Client: Which surface does this minibinder cover on its target, an ArsR/SmtB family transcription factor from Streptomyces?

Target: MKSEDQQARRAGELLPQPDVAEIDLVKVMHALGDSTRMHLFRTFAETGLQCDCSSERLGLSHLHKSTVSHHLRILRESGLTSTWAVGRNRYVELRRDDLESRFPGLVEVLLSSGTA

Starting binder: ELDYVMLTFEIKSLEELYKLLKENGLKEKFDFLNDVTENEIFFEAIWFMEDGSYVDLMIDIKIENGEEIIIVNVELSDASKEEKIEKIFKKVEK

Consultant: The binder lays its strands across the target's helical stretch from K65 to E77, the E13 to P16 loop, and the A85 to R90 segment. That surface mixes basic side chains with small nonpolar patches. Every structure here is computed, and every verdict on binding comes from assessing those modelled interfaces, not from measurement.

Client: What does F30Y, in the binder's second strand, do?

Consultant: It makes a poorer predicted binder than the start. Tyrosine keeps phenylalanine's packing against target E13, L15 and A85 and adds a hydrogen bond to E13. The contacts don't explain the decline, though partly burying a hydroxyl may carry a cost.

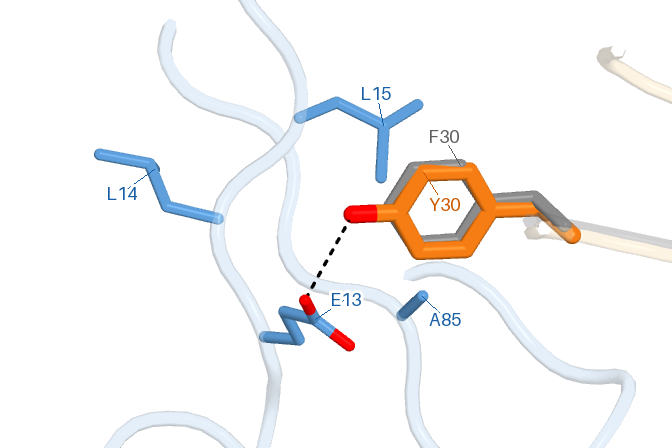
F30Y beside target E13, L15 and A85, with the old side chain gray, the new one orange and target residues blue. Dashes in these pictures mark polar contacts in a single prediction; the discussion ignores those that don't recur across predictions.

Client: And M6L, in the loop near the binder's N-terminus?

Consultant: Predicted binding is about the same. Methionine rests on target H70, while leucine has no lasting contact, suggesting that this touch contributes little. The start remains the incumbent, the best design so far and the base for each new mutant.

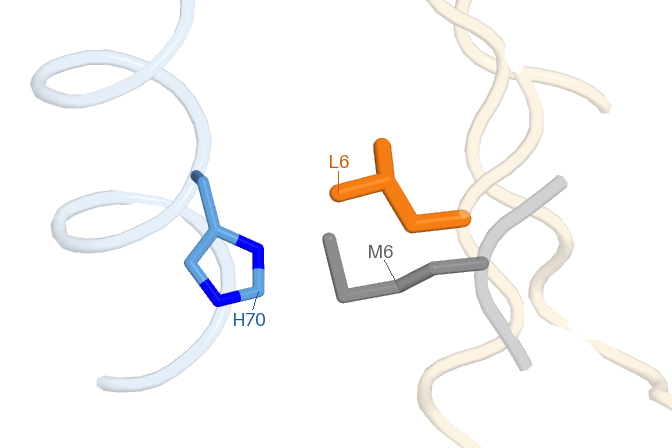
M6L beside target H70.

Client: What about L76M, in the fifth strand?

Consultant: This is a comparable predicted binder, so it isn't kept. Either residue hydrogen-bonds to target R73 through its backbone, which plausibly makes the side chain secondary. Binder Y4 and N73 gain contacts with target H70 and S66, respectively, without evident benefit.

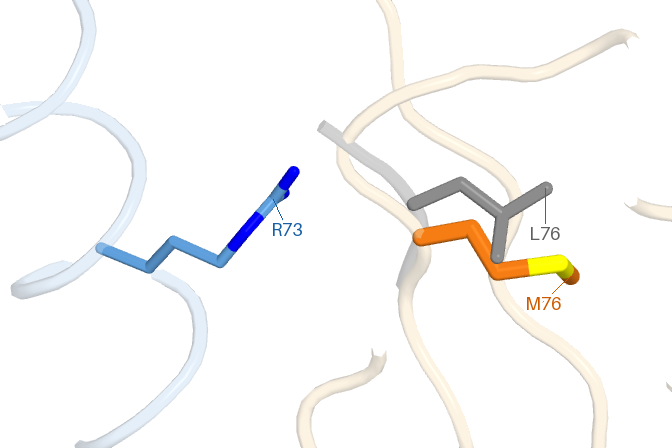
L76M beside target R73.

Client: How does N34A with F42L fare, in the second and third strands?

Consultant: It is level with the incumbent as a predicted binder and isn't adopted. N34 only grazes target C53, S69 and R90, whereas alanine makes a backbone hydrogen bond to K65. Leucine packs against K65 as F42 does. Elsewhere, binder L2 gains target H30 and binder M58 loses S69.

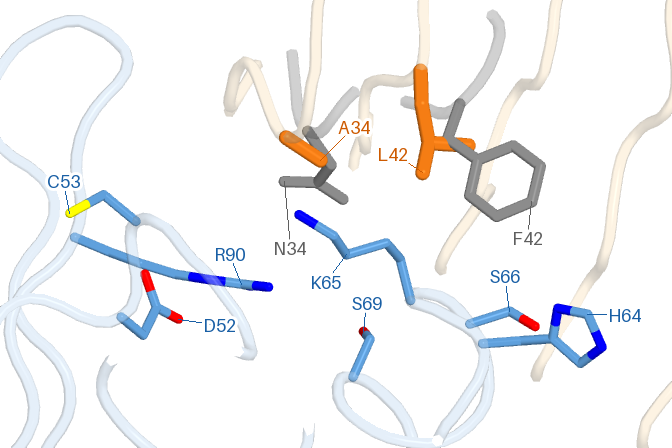
N34A and F42L near target C53, K65, S69 and R90.

Client: And D35A with I46E, in those same strands?

Consultant: The result is a far poorer predicted binder, with no reliable placement on the target. Originally, D35 lies against target K65 and I46 brushes L15. Removing an acid beside lysine could hurt, as could adding one beside leucine, but the effects can't be separated.

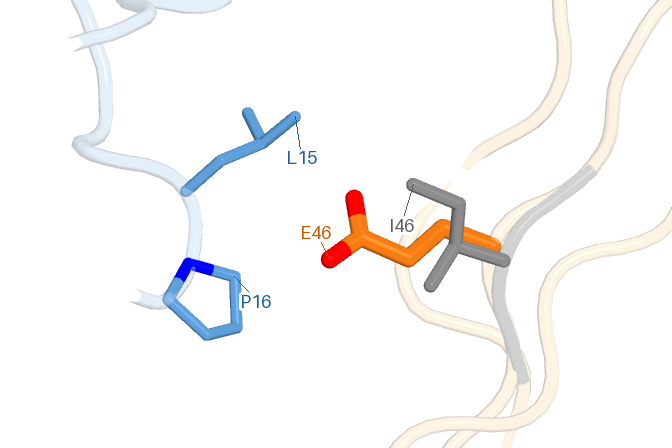
I46E overlaid on the earlier pose, near target L15 and P16.

Client: What happens with E1H and Y4R, at the N-terminus?

Consultant: They give a poorer predicted binder. Position 1 has no stable contact either way. Arginine trades tyrosine's packing on target I74 for a salt bridge to E77, but sits near the positive R73, which loses its hydrogen bond from binder Y54. Repulsion and lost packing may outweigh the bridge.

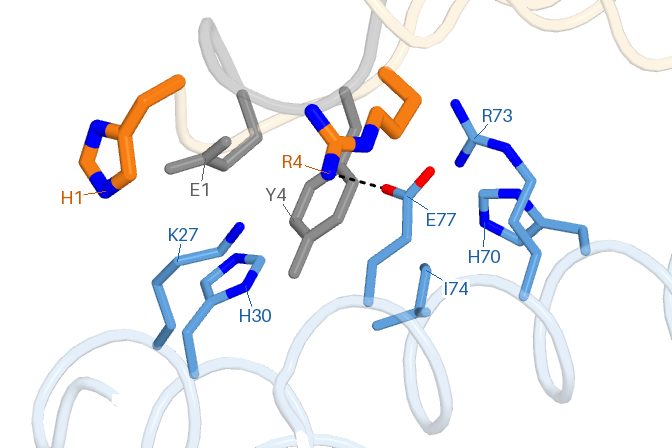
Y4R and E1H with target H30, R73, I74 and E77.

Client: What about N34D and D35S in the second strand, with D56Q and M58I in the fourth?

Consultant: That mutant is a better predicted binder and becomes the incumbent. D34 turns a glancing contact into a salt bridge with target R90. S35 and Q56 only skim K65 and R73, where the aspartates packed. I58 keeps methionine's contacts with S66 and S69, and binder N73 also reaches S66. The new bridge is a plausible contributor, but no mutation is isolated.

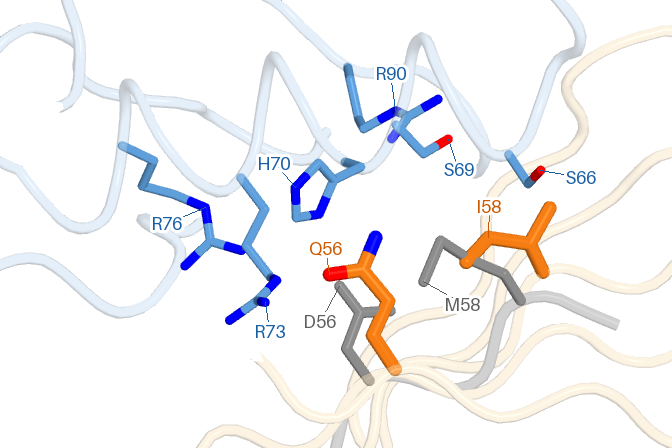
M58I and D56Q near target S66, S69, R73 and R90.

Client: How do F30M and the fourth-strand mutation Y54H do on that background?

Consultant: Together they make a much poorer predicted binder, lacking a dependable pose. In the incumbent, F30 covers target E13, L15 and A85, while Y54 rests on P16 and hydrogen-bonds to E77. Flexible methionine and shorter histidine may fail to replace those broad rings.

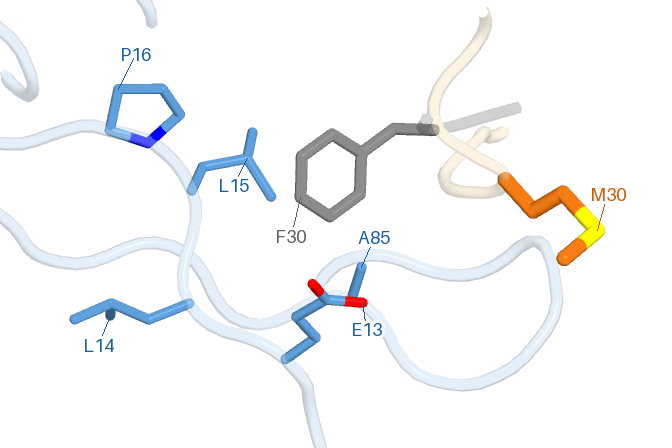
F30M overlaid on the earlier pose, near target E13, L15 and A85.

Client: And E1D, L2I, F32L and Y54F together?

Consultant: This predicted binder is poorer. Position 1 loses a faint touch on target H30, while I2 adds K27 to leucine's H30 contact. L32 retains target L15, A85, R88 and R90 but loses N89. F54 keeps P16 but lacks the hydroxyl that bonds to E77. Either of those last losses could be responsible.

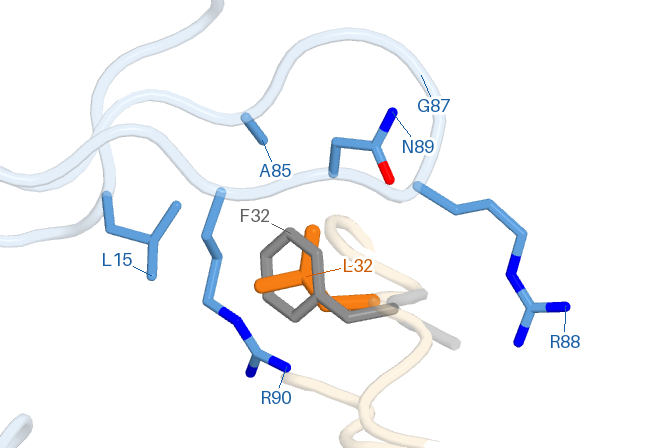
F32L among target L15, A85, R88, N89 and R90.

Client: What does F48Q do alone, in the third strand?

Consultant: It yields a far poorer predicted binder. Phenylalanine sits against target P16, whereas glutamine finds no steady partner, and binder K29 loses its salt bridge to E13. Aromatic faces pack well on proline rings, so this small contact probably helps anchor the target's loop.

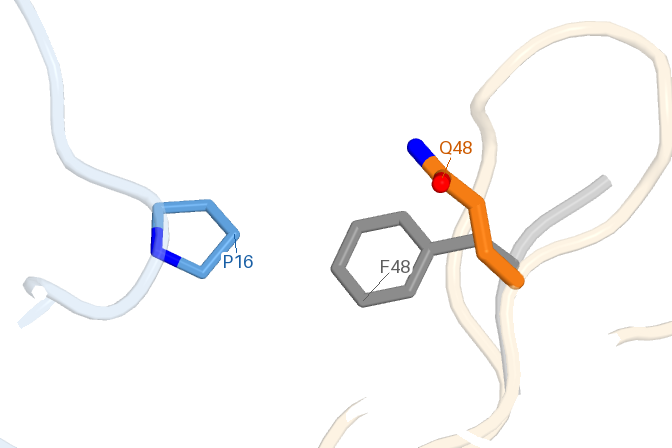
F48Q beside target P16.

Client: What about L2F with V5K, in the N-terminal loop?

Consultant: A better predicted binder results, and both mutations carry forward. Leucine contacts target H30, while phenylalanine spans K27 and H30. Position 5 has no consistent contact before or after. The larger ring probably helps by covering more of the helix, though an indirect effect of the lysine remains possible.

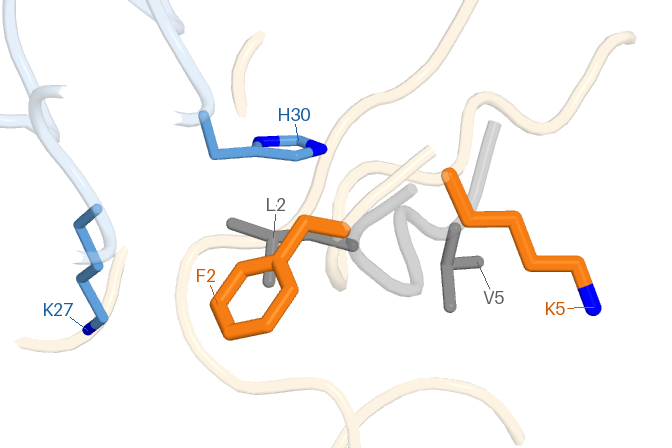
L2F and V5K with target K27 and H30.

Client: And F2Y with E75S, the latter in the fifth strand?

Consultant: Against the new incumbent, it is a poorer predicted binder. Y2 keeps target K27 and H30, adding V26 and a hydrogen bond to D24. Serine hydrogen-bonds to R73 but gives up glutamate's salt bridge there and its contacts with H70. Binder F32 and Y54 also lose packing on N89 and E77, respectively. Losing the acid may outweigh tyrosine's gains.

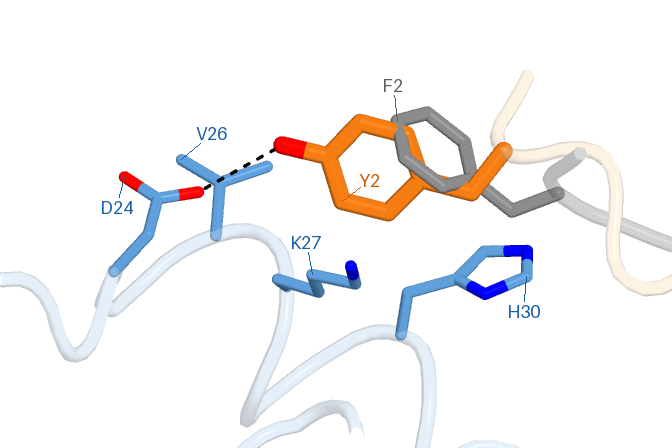
F2Y near target D24, V26, K27 and H30.

Client: How does the combination M6Q, D31W, F32W and I58Y fare?

Consultant: It is a far poorer predicted binder, and its placement is uncertain. Beforehand, M6 touches target S66 and H70, D31 pairs with R88, F32 fits against L15, A85, N89 and R90, and I58 meets S66 and S69. Three bulkier side chains may crowd the interface, and the acid facing R88 is gone.

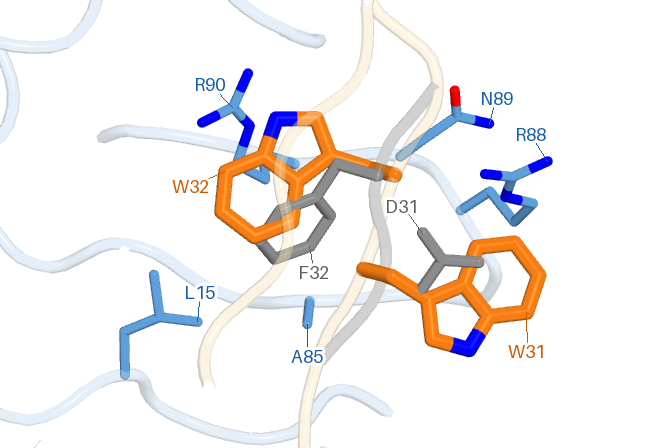
F32W and D31W overlaid on the earlier pose, near target L15, A85, R88 and R90.

Client: What about F2K with E75R?

Consultant: That also gives a much poorer predicted binder with no trustworthy pose. Lysine replaces the ring lying on target K27 and H30, and arginine replaces the acid engaging H70 and R73. Both bring positive charge toward basic residues, so repulsion is a reasonable inference.

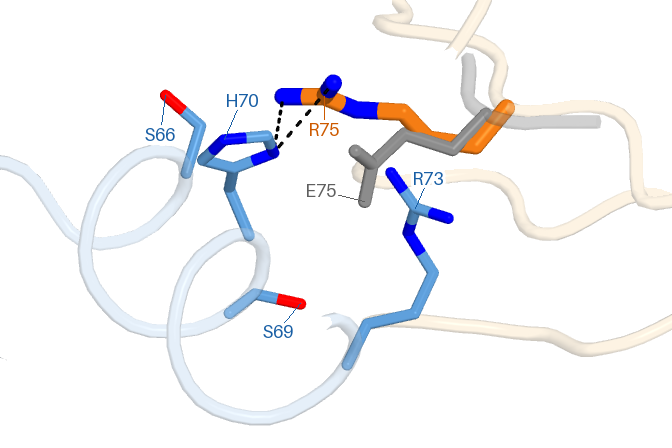
E75R with target S66, S69, H70 and R73.

Client: And M49F, in the third strand?

Consultant: This mutant is a better predicted binder and takes over as incumbent. Neither side chain holds a contact with the target, so contacts don't explain the gain. Phenylalanine might steady the strand carrying binder F48, but that is conjecture.

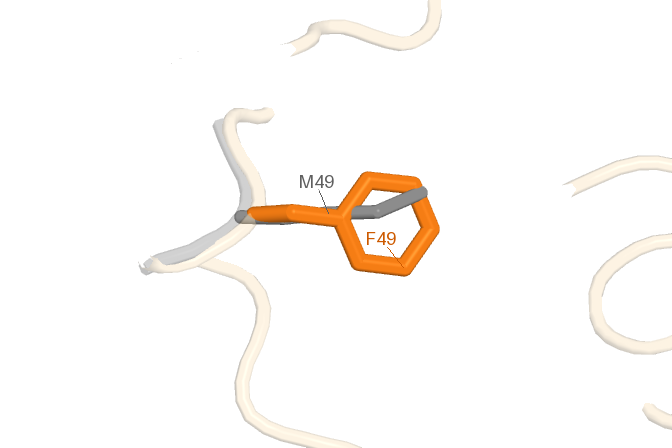
M49F, with no target residue close enough to draw.

Client: What do D31E and I58K do?

Consultant: They produce a far poorer predicted binder that sits differently on the target. D31's salt bridge to target R88 gives way to a glancing contact with K27, and K58 loses isoleucine's packing on S66 and S69. The longer acid may fit badly, or lysine may be unwelcome on this basic surface.

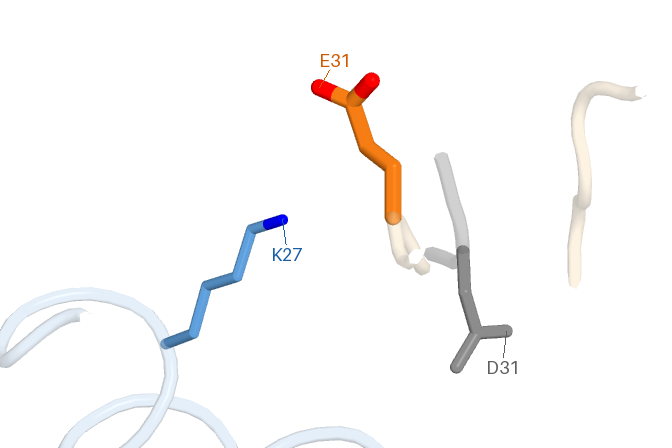
D31E near target K27, with the old binder laid onto the new pose.

Client: How about F32K with F48I?

Consultant: The predicted binder is far poorer, with no convincing pose. The mutations remove one ring from target L15, A85 and R88 through R90, and another from P16. Lysine would face two arginines, and branched isoleucine may cover proline less well.

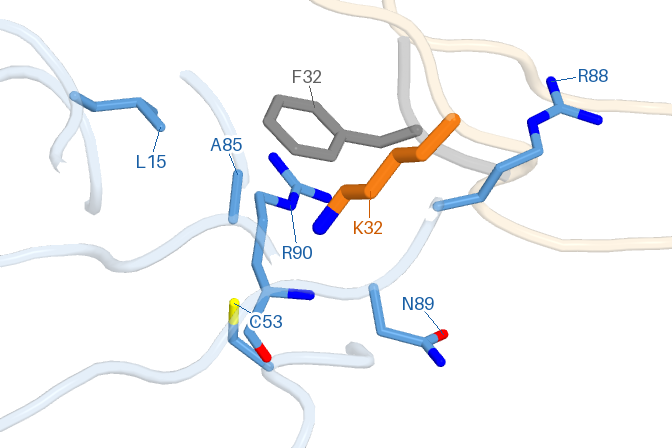
F32K overlaid on the earlier pose, near target L15, A85, R88 and R90.

Client: And E44Q, Y54D, I58L and E75Y, across the third to fifth strands?

Consultant: This is a much poorer predicted binder that can't be placed reliably. In the incumbent, E44 bonds to target S69 and R90, E75 to H70 and R73, and Y54 to R73, R76 and E77 while covering P16. I58 rests on S66 and S69. Removing two salt-bridging acids and the tyrosine probably matters more than the leucine swap, though none is tested alone.

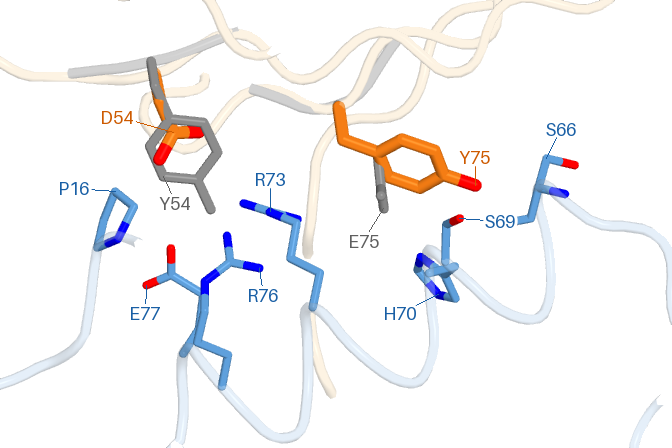
Y54D and E75Y overlaid on the earlier pose, near target P16, H70, R73, R76 and E77.

Client: Which design comes out best overall?

Consultant: The one carrying L2F, V5K, N34D, D35S, M49F, D56Q and M58I. It is a far better predicted binder than the start, with a confidently modelled interface.

Final binder: EFDYKMLTFEIKSLEELYKLLKENGLKEKFDFLDSVTENEIFFEAIWFFEDGSYVQLIIDIKIENGEEIIIVNVELSDASKEEKIEKIFKKVEK

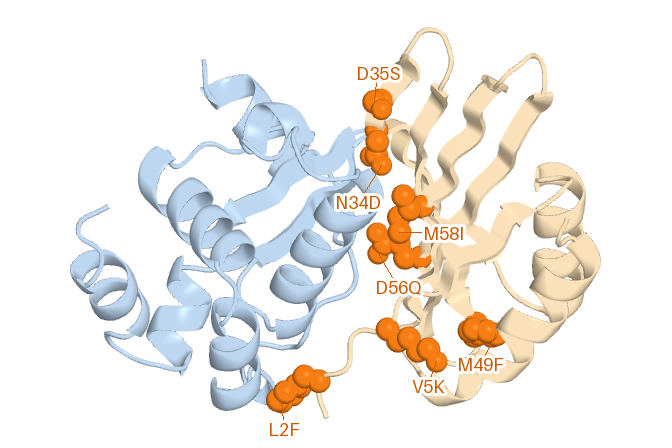
The final complex, with the target pale blue, the binder pale orange and side chains that differ from the start as orange spheres.

Client: So what does this target want from a binder?

Consultant: The predictions favor aromatic packing flanked by well-placed acids. Binder F48 covers target P16, F30 and F32 cover L15 and A85, and F2 lies along V26, K27 and H30. Y54 combines packing on P16 with hydrogen bonds to R73, R76 and E77. The binder's acids meet target arginines: D31 with R88, D34 and E44 with R90, and E75 with R73. Single mutations support phenylalanine at binder positions 30, 48 and, away from the interface, 49; the other preferences are inferred from combinations.

Binder positions 6, 42 and 76 tolerate the hydrophobic swaps tried. The predictions disfavor replacing the central rings with smaller or polar residues, enlarging several interface side chains at once, and pointing positive charge at the target's basic patches. An extra hydrogen bond alone does not ensure a better predicted binder.